The target is 1-acyl-sn-glycerol-3-phosphate acyltransferase from Algiphilus sp.

Target sequence: MELPAMDHDSLGEAVPRRGNRFTRGLGRLILALLGWRMVGAIPDRAKMVVIGAPHTSNLDALVALGTALSLQVRIKVMVKASVFRGPFDRLFRWLGGLPIERAAAGGMVDQCIHAFGAHNQLLLGIAPEGTRSAPAQWKRGYYHVASGAGVPILPVVLDYERRRVCFMPLIEPSGDYEKDWPAIIGSFDTAFPRHPERLSAPLCEHLGWPYRGRGAPP

Starting minibinder sequence: QSPYDRYAEAKEKAKEAGDEEADDYENPYSDDDDDGDPDNPAYQFPQLTMALAGFAAGNPSALIDFLAND

Backbone model:
């Protein structure tokens, strides 16, 4: 299915926003220099867990930043709370850092769920793979955040073959991970990693690629 | 029953059972304390932010290293 081109004007009022025309212009410049485009749609929802995959490269982060700035979308990511005790606290917060106490009772998932309850608008970005070093499985924390907070999951696909960021249809968590998994992994048909050797096993299986992670045959 | 109550109940049951998946109810990323792990997604955001700040101040080396260190 061919997805429509996106820009900042295609987003609804419920979607949290950040920045101005100048930061938007910077985001567009970043994507233009990298040769990337944005396709799909972000539904007009105030609260979502945004899952981005595949994640194999530091360049993925720059593409994600360029995308968020281009759309003027206020997306937050989990960051160790100690980072916010330094002199750059305001910069980290403006760019979307959400302080998380890693050793706090209840864990990081519980803190994220409470953040959804504490804000009228929140888009929380999570790399579902949990690491970019060819994990044998995806961690389920992103699912527990979405399910526990009662918010949908927005799949965002990185396609290095066509240089597109693809925003896919929402997934409403049923509360049953195994039941929802086919829709979740099925959102990533167009995924193409920068570094195929770091691709997670679930994506390798889904896309028909050889898995090159820990325990793979030589 | 609210979505949070279902999550909290499932989390407690997983902890009581000693389920290997119990960690997933607490940690969406690697559960080790290796703050320097370049493969952990939480590590990338501060690193990119500081690299961009350096670039804006006229020193591109951290950004070049960040993008090259794959």
């Amino acid at each position: 299915m061919e997805l429509p081109a996106m820009d900042h004007d295609s987003l609804g009022e419920a979607v949290p926003r950040r920045g101005n025309r100048f930061t938007r212009g910077l985001g567009r410049l970043i994507l233009a220099l990298l040769g990337w485009r944005m396709v799909g749609a972000i539904p007009d929802r105030a609260k979502m867990v945004v899952i981005g995959a595949p994640h194999t490269s530091n360049l993925d982060a720059l593409v994600a930043l360029g995308t968020a700035l281009s759309l003027q979308v206020r997306i937050k990511v989990m960051v160790k709370a100690s980072v916010f005790r330094g002199p750059f606290d305001r910069l980290f917060r403006w760019l979307g850092g959400l302080p998380i106490e890693r050793a706090a009772a209840g864990g990081m998932v519980d803190q994220c769920i409470h953040a959804f309850g504490a804000h009228n608008q929140l888009l929380l970005g999570i790399a579902p793979e949990g690491t970019r070093s060819a994990p044998a499985q995806w961690k389920r924390g992103y699912y527990h955040v979405a399910s526990g907070a009662g918010v949908p999951i927005l799949p965002v696909v990185l396609d290095y073959e066509r240089r597109r960021v693809c925003f896919m249809p929402l997934i409403e968590p049923s509360g049953d991970y195994e039941k929802d998994w086919p829709a979740i992994i099925g959102s990533f048909d167009t995924a193409f990693p920068r570094h195929p050797e770091r691709l997670s096993a679930p994506l390798c299986e889904h896309l028909g690629w050889p898995y090159r992670g820990r325990g793979a045959p030589p | 029953q609210s979505p949070y109550d279902r999550y909290a109940e499932a989390k407690e049951k997983a902890k009581e059972a000693g389920d290997e998946e119990a960690d997933d109810y607490e940690n969406p990323y690697s559960d080790d304390d290796d703050d320097g792990d370049p493969d952990n997604p939480a590590y990338q955001f501060p690193q990119l932010t500081m690299a961009l700040a350096g670039f804006a101040a006229g020193n591109p080396s951290a950004l070049i290293d960040f993008l090259a260190n794959d």

All structures here are computed, and every effect on binding is an estimate drawn from them, untested by experiment.

## Variant 1: Tyr7 and Pro38

The binder edits are p.Tyr7Thr and p.Pro38Trp. Tyr7, in helix 1, lies against target Val109, Ile113, His144 and Gly148, while loop residue Pro38 hydrogen-bonds through its backbone to target Arg132. The pair is predicted to yield a far looser binder, so the starting design remains the current lead. The variant cannot be placed on the target with confidence, leaving no new contacts to interpret. Losing the aromatic ring or crowding the loop could each be responsible.

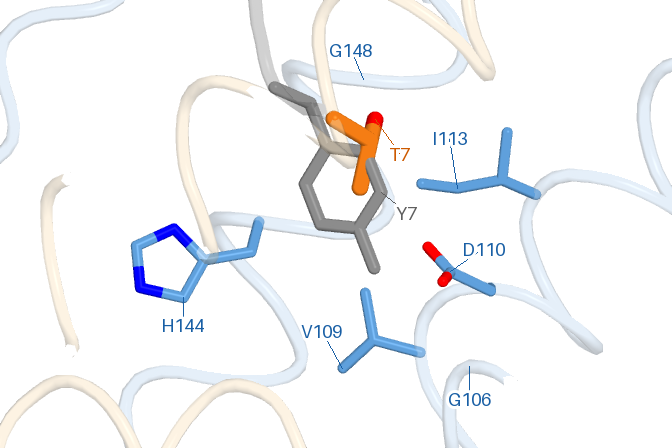
The p.Tyr7Thr edit, with the old side chain gray, the new one orange, and target residues including Val109, Ile113 and His144 blue. Dashes in these pictures mark polar contacts in a single prediction; the text counts only contacts that most of the models share.

## Variant 2: Pro28 and Pro46

Two prolines change in p.Pro28Val and p.Pro46Val. Loop residue Pro28 touches target Met78, Met108 and Gly141, and Pro46 in helix 3 touches target Val83. The predicted change in binding is an increase, and this variant becomes the current lead. Both valines keep those contacts, with Val28 adding target Ile126 and Val46 adding target Phe92. Fuller hydrophobic packing seems to outweigh the loss of salt bridges to target Lys139 and Arg140, though neither edit can be credited alone.

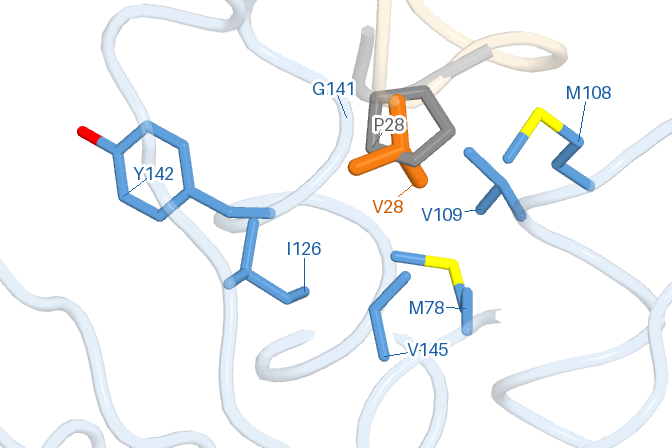
The p.Pro28Val edit among target Met78, Met108, Ile126 and Gly141.

## Variant 3: Pro3 and Glu26

This variant combines p.Pro3Ala and p.Glu26Asp. Pro3 in helix 1 rests on target Gly150, and Glu26 in helix 2 forms backbone-to-backbone hydrogen bonds with target Met108 and Val109. In silico, the edits should leave affinity about the same, and neither is kept. Ala3 only grazes the target, while Asp26 preserves the hydrogen bonds. A shorter acidic side chain apparently supports the same backbone arrangement.

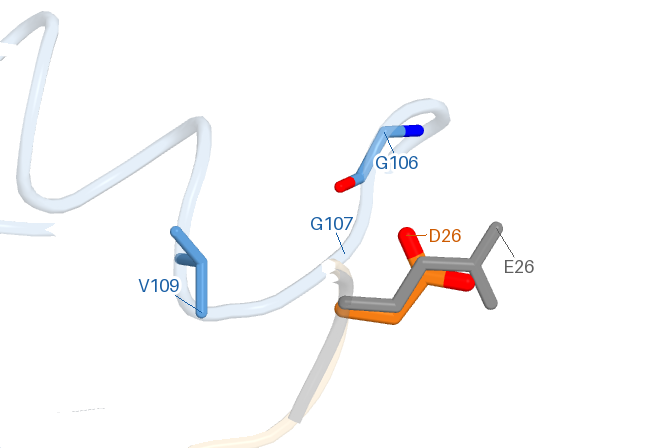
The p.Glu26Asp edit beside target Gly106, Gly107 and Val109.

## Variant 4: Gln44 and Asp70

Next come p.Gln44Tyr and p.Asp70Gln. Gln44 in helix 3 hydrogen-bonds to target His55 and Asn58. The binder's C-terminal Asp70 forms salt bridges with target Arg132 and Arg194, and hydrogen bonds with Ser57, Asn58, His195 and Arg198. Here the edits lower predicted binding, so the current lead stays. Tyr44 finds target Ala61 and Arg132, but Gln70 only brushes its neighbors. A neutral amide probably cannot replace a carboxylate among these arginines, although the tyrosine may share the blame.

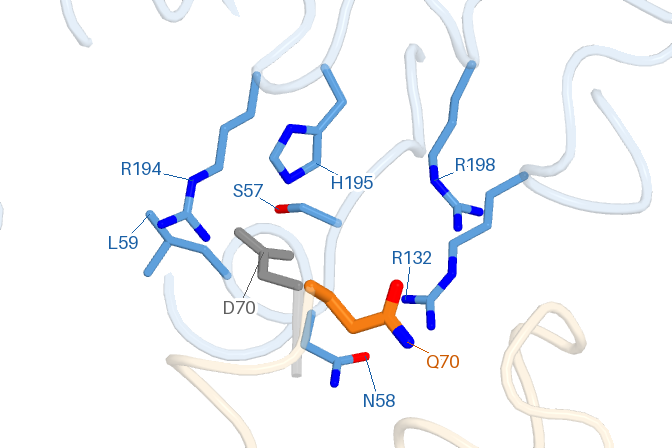
The p.Asp70Gln edit near target Ser57, Arg132, Arg194 and His195.

## Variant 5: Glu16 and Glu26

The edit p.Glu16Lys accompanies another try of p.Glu26Asp. Glu16 in helix 1 has no stable target contact, and Glu26 pairs with the backbone of target Met108 and Val109. The modeled result is a binder about equivalent to the current lead, which is retained. Lys16 also finds no steady partner, which may explain why the charge reversal is tolerated, and Asp26 again keeps the backbone bonds.

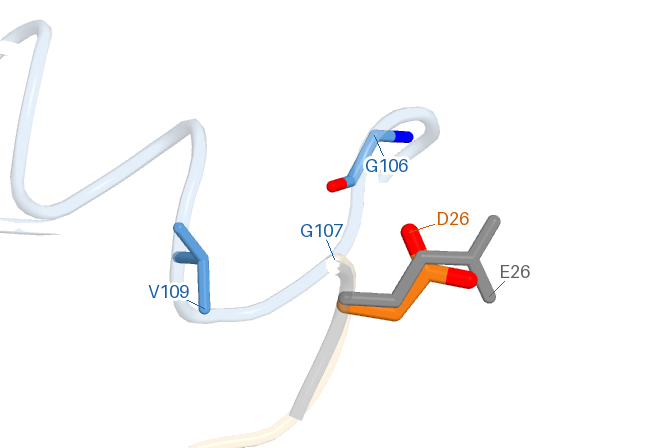
The p.Glu26Asp edit with target Gly106, Gly107 and Val109.

## Variant 6: Asp34 and Asp35

The edits p.Asp34Ala and p.Asp35Asn remove neighboring charges from the binder's acidic loop. Asp34 skims target Lys80 and Arg102, while Asp35 forms a salt bridge with that lysine. Essentially no change in binding is predicted, and the edits are dropped. Ala34 stays lightly in touch with target Arg102, and Asn35 rests against target Lys80 without the bridge. This ion pair probably contributes little, as is common where water competes for the charges.

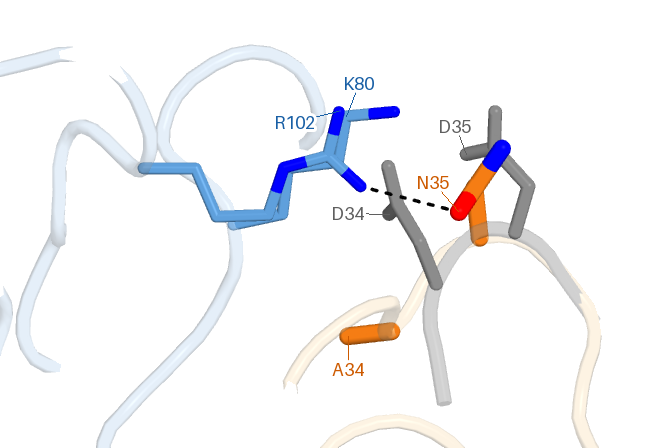
The p.Asp34Ala and p.Asp35Asn edits beside target Lys80 and Arg102.

## Variant 7: Asp34 and Phe66

This variant carries p.Asp34Pro and p.Phe66Tyr. Asp34 has only glancing contact with target Lys80 and Arg102. Phe66 in helix 4 leans on target Asn58 and hydrogen-bonds to it through its own backbone. By computation, affinity should hardly change, so the current lead stands. Tyr66 adds a hydrogen bond to the backbone of target Asn58, and Pro34 meets target Lys80, which loses its salt bridge to binder Asp35. Small gains and losses may cancel.

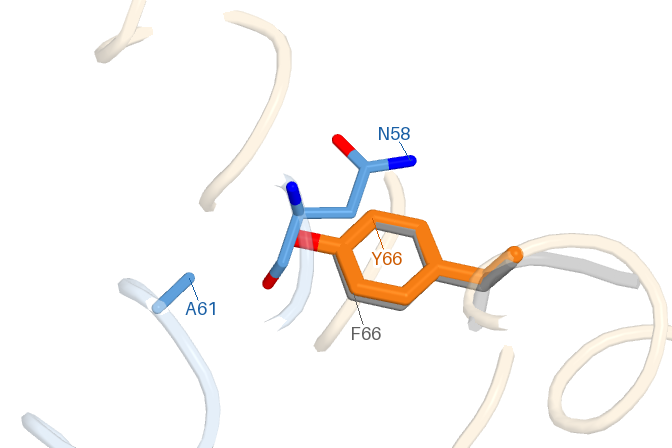
The p.Phe66Tyr edit next to target Asn58 and Ala61.

## Variant 8: Glu26 and Val28

The edit p.Glu26Leu comes with the reversion p.Val28Pro. Glu26 holds the backbone of target Met108 and Val109, and Val28 nestles among target Met78, Met108, Ile126 and Gly141. Here predicted binding falls sharply, and both edits are discarded. Leu26 gives up the backbone bonds and lies against target His144, while Pro28 keeps only target Met78 and Gly141. Helix 1 loses contacts too. Since the starting design made those bonds with Pro28 present, leucine is the likelier cause of their loss.

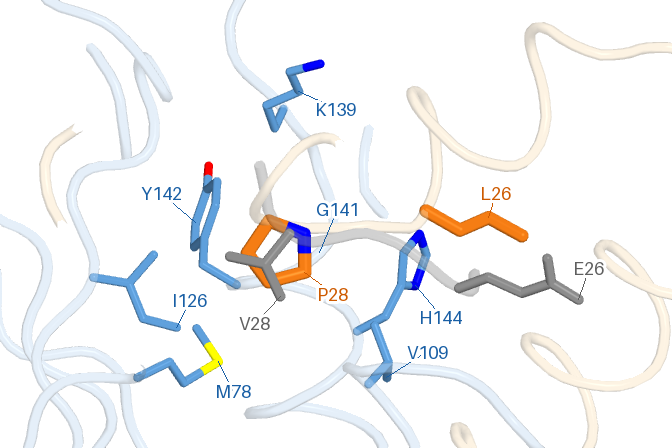
The p.Glu26Leu and p.Val28Pro edits near target Met78, Val109, Ile126 and His144.

## Variant 9: Gln44 and Leu48

Both p.Gln44Ile and p.Leu48Phe fall in helix 3. Gln44 hydrogen-bonds to target His55 and Asn58, and Leu48 covers target Ala61, Leu62 and Leu65. Together they yield a binder predicted to be tighter, which becomes the current lead. Ile44 trades the hydrogen bonds for contact with target Arg132, and Phe48 covers the same patch as the leucine. Salt bridges to target Lys139 and Arg140 also return. The larger ring may fill the nonpolar patch better, but its share cannot be separated from the isoleucine's.

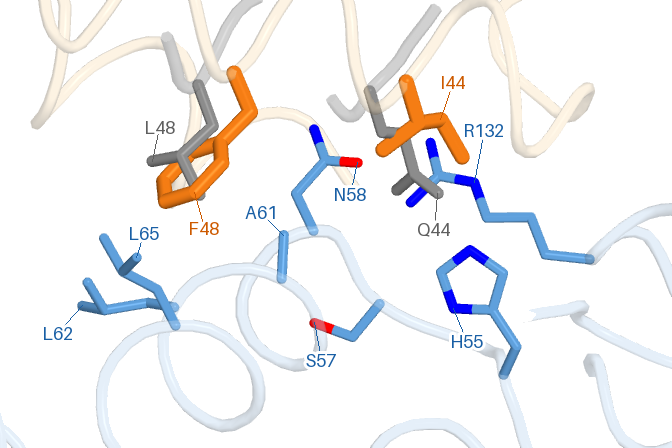
The p.Gln44Ile and p.Leu48Phe edits with target His55, Asn58, Ala61, Leu62, Leu65 and Arg132.

## Variant 10: Glu20 and Ala42

The edits are p.Glu20Pro and p.Ala42Met. Glu20 sits in a loop with no lasting target contact, and Ala42 in helix 3 just reaches target Met78. The computed effect is an increase in binding, making this variant the current lead. Met42 extends across target Met78, Val79, Lys80 and Met108, while Pro20 still has no steady partner. The long, flexible methionine plausibly fills space that alanine leaves empty, though proline could also help by stiffening its loop.

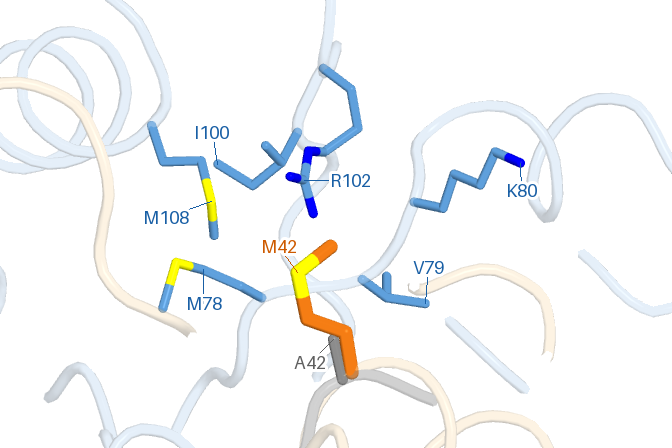
The p.Ala42Met edit among target Met78, Val79, Lys80 and Met108.

## Variant 11: Glu26 and Asn27

Adjacent residues change in p.Glu26Trp and p.Asn27Glu. Glu26 now touches target Gly106 besides bonding to the backbone of Met108 and Val109. Binder loop residue Asn27 lightly contacts target Met108, Val109, Lys139 and Gly141. In silico, the pair should lower affinity greatly, and it is not kept. Trp26 lies against target His144 without the backbone bonds, and Glu27 bonds to the backbone of target Gly141. The resemblance to Leu26 suggests that bulky hydrophobic side chains draw this segment out of register.

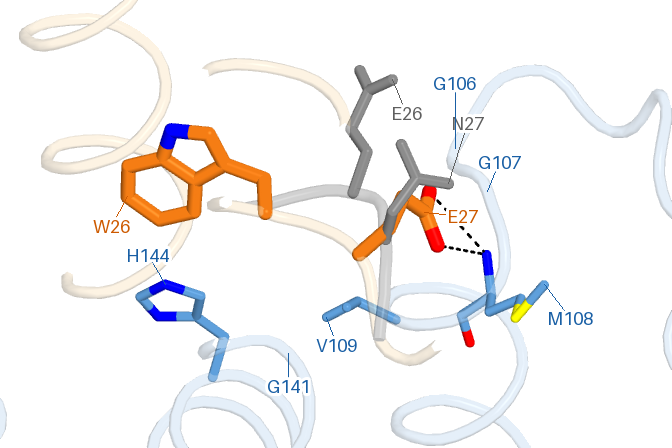
The p.Glu26Trp and p.Asn27Glu edits near target Met108, Val109, Gly141 and His144, with the old binder laid onto the new pose.

## Variant 12: Tyr7 and Leu67

Two side chains shrink in p.Tyr7Ser and p.Leu67Val. Tyr7 spans target Val109, Ile113, His144 and Gly148, and Leu67 in helix 4 meets target Leu59 and Leu62. Here the edits reduce expected binding, and the current lead is unchanged. Ser7 makes no stable contact. Val67 keeps target Leu59 and gains a backbone hydrogen bond to target Arg194, but misses Leu62. Both replacements appear too short to cover their hydrophobic patches.

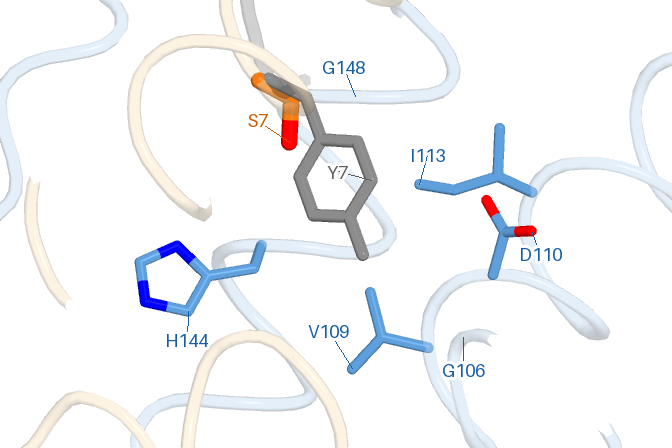
The p.Tyr7Ser edit facing target Val109, Ile113, His144 and Gly148.

## Variant 13: Tyr29 and Asp70

This variant pairs p.Tyr29His with p.Asp70Asn. Loop residue Tyr29 fits against target Met78, Ile126, Ala127 and Gly130, and hydrogen-bonds to the Ala127 backbone. Binder Asp70 holds the polar network around target Arg132 and Arg194. The result is a much looser binder in the model, and it is set aside. The pose shifts, His29 scarcely reaches the target, and Asn70 has only a backbone hydrogen bond to target Arg194. Asparagine is close to aspartate in size, which points to charge mattering, but the lost tyrosine contacts could matter as much.

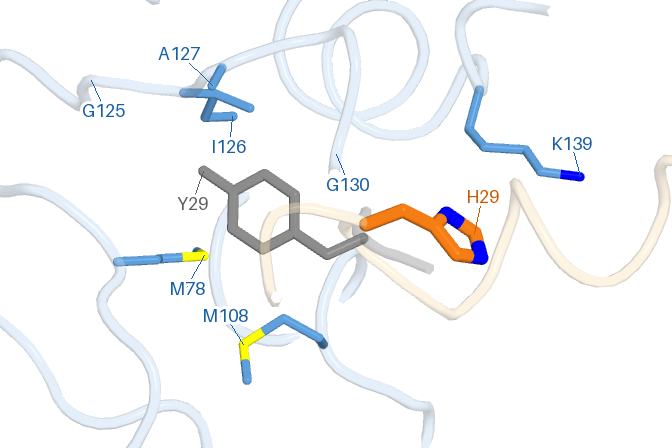
The p.Tyr29His edit near target Met78, Ile126, Ala127 and Gly130.

## Variant 14: Asp31 and Leu67

Now p.Asp31Arg joins p.Leu67Val. Asp31 in the acidic loop lies against target Arg102, and Leu67 against target Leu59 and Leu62. The predicted change is a large decrease in binding, so neither edit carries forward. Neither new residue holds a steady contact, and binder Val28 and Tyr29 both lose target Met78. Repulsion between binder Arg31 and target Arg102 may disturb the loop, compounding the shorter reach of valine.

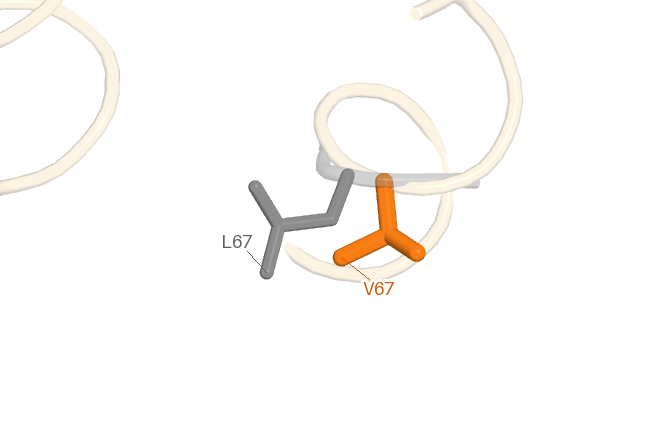
The p.Leu67Val edit, with the old binder laid onto the new pose and no target residue close enough to draw.

## Variant 15: Met42 and Asp70

The edits are p.Met42Val and p.Asp70Trp. Met42 contacts target Met78, Val79, Lys80 and Met108, and Asp70 bridges target Arg132 and Arg194. According to the model, affinity should drop steeply, and the current lead stays. Val42 reaches only target Val77 and Val79. Trp70 settles on target Asn58, Leu59 and Leu62 without the salt bridges, and binder Pro38 and Asp39 lose backbone hydrogen bonds. The new packing apparently cannot repay the lost polar network and methionine contacts.

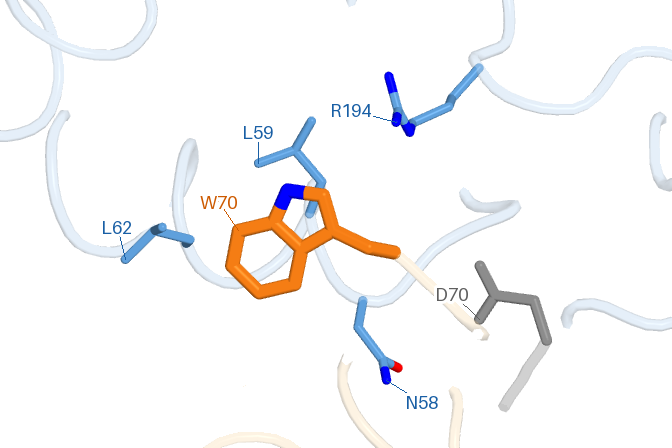
The p.Asp70Trp edit beside target Asn58, Leu59, Leu62 and Arg194, with the old binder laid onto the new pose.

## Variant 16: Asp24 and Ala53

This variant makes p.Asp24Asn and p.Ala53Gly. Asp24 in helix 2 forms a salt bridge with target Lys139 and a hydrogen bond to the Arg140 backbone. Binder Ala53 in helix 3 touches target Phe88. Here computed binding falls a long way, and the edits are dropped. Asn24 keeps target Arg140 but loses Lys139, Gly53 has no stable contact, and binder Asp39 loses backbone bonds. Variant 2 improves despite losing the same bridge, so glycine, which tends to destabilize helices, is a reasonable suspect.

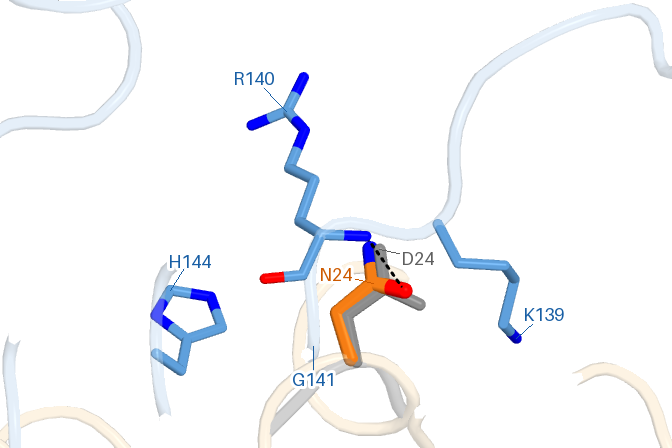
The p.Asp24Asn edit near target Lys139 and Arg140.

## Variant 17: Val46 and Leu67

Polar side chains arrive with p.Val46Arg and p.Leu67Gln. Val46 rests on target Phe92, and Leu67 on target Leu59 and Leu62. The pair is expected to yield a far weaker binder and is not adopted. Arg46 still meets target Phe92, but Gln67 has no lasting contact. Glutamine probably suits the leucine patch poorly, and placing a charge against a hydrophobic surface may add to the cost.

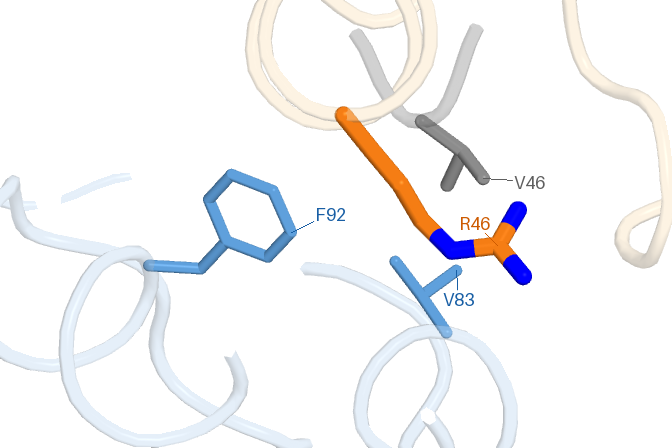
The p.Val46Arg edit beside target Val83 and Phe92, with the old binder laid onto the new pose.

## Variant 18: Glu21 and Asp24

Helix 2 receives p.Glu21Lys and p.Asp24Glu. Glu21 touches target Arg140, and Asp24 engages target Lys139 and Arg140. The prediction shows no real change in binding, so the current lead is retained. Lys21 hydrogen-bonds to target Gln137 but sits near the like charge of Arg140. Binder Glu24 keeps its bond to that arginine's backbone, while both it and binder Asp23 lack the earlier salt bridges to target Lys139. Charge pairing here again seems to count for little.

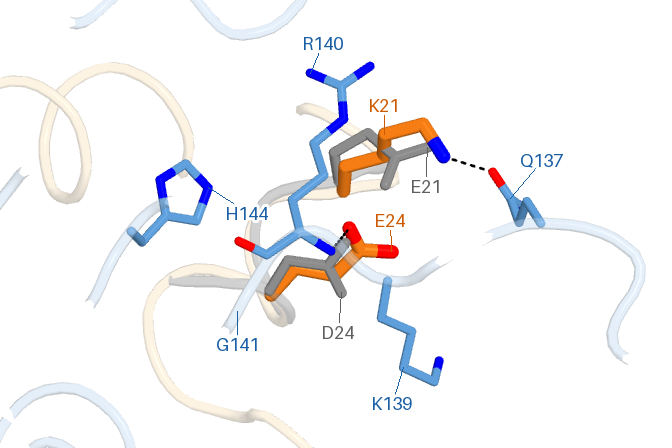
The p.Glu21Lys and p.Asp24Glu edits near target Gln137, Lys139 and Arg140.

## The resulting design

The best design overall is variant 10, which carries p.Glu20Pro, p.Pro28Val, p.Ala42Met, p.Gln44Ile, p.Pro46Val and p.Leu48Phe. It is predicted to bind far better than the start, and its interface is modeled with confidence.

Final sequence: QSPYDRYAEAKEKAKEAGDPEADDYENVYSDDDDDGDPDNPMYIFVQFTMALAGFAAGNPSALIDFLAND

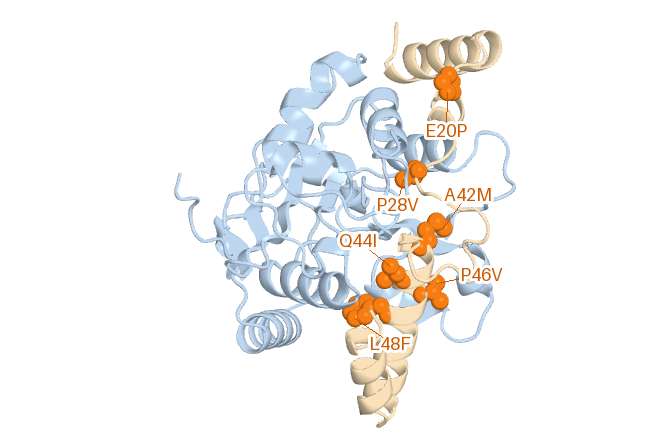
The whole final complex, with the target pale blue, the binder pale orange, and side chains that differ from the start as orange spheres.

Because the edits come in pairs, preferences at single positions are inferences. The predictions favor well-filled hydrophobic contacts: binder Val28 and Met42 against target Met78 and Met108, and a nonpolar face on helix 3 that includes Ile44, Val46, Phe48 and the unedited Phe45. They also favor keeping the binder's tyrosines at 7 and 29, alanine at 53 and leucine at 67.

Among polar contacts, they favor an acidic residue at binder position 26, where glutamate and aspartate both preserve the backbone pairing, and aspartate at 70 among the target's arginines. Salt bridges to target Lys80, Lys139 and Arg140 look dispensable. The predictions argue against shrinking the side chains that cover hydrophobic patches, putting polar residues at binder positions 46 and 67, adding hydrophobic bulk at 26, placing a positive charge at 31, or neutralizing the side chain at 70.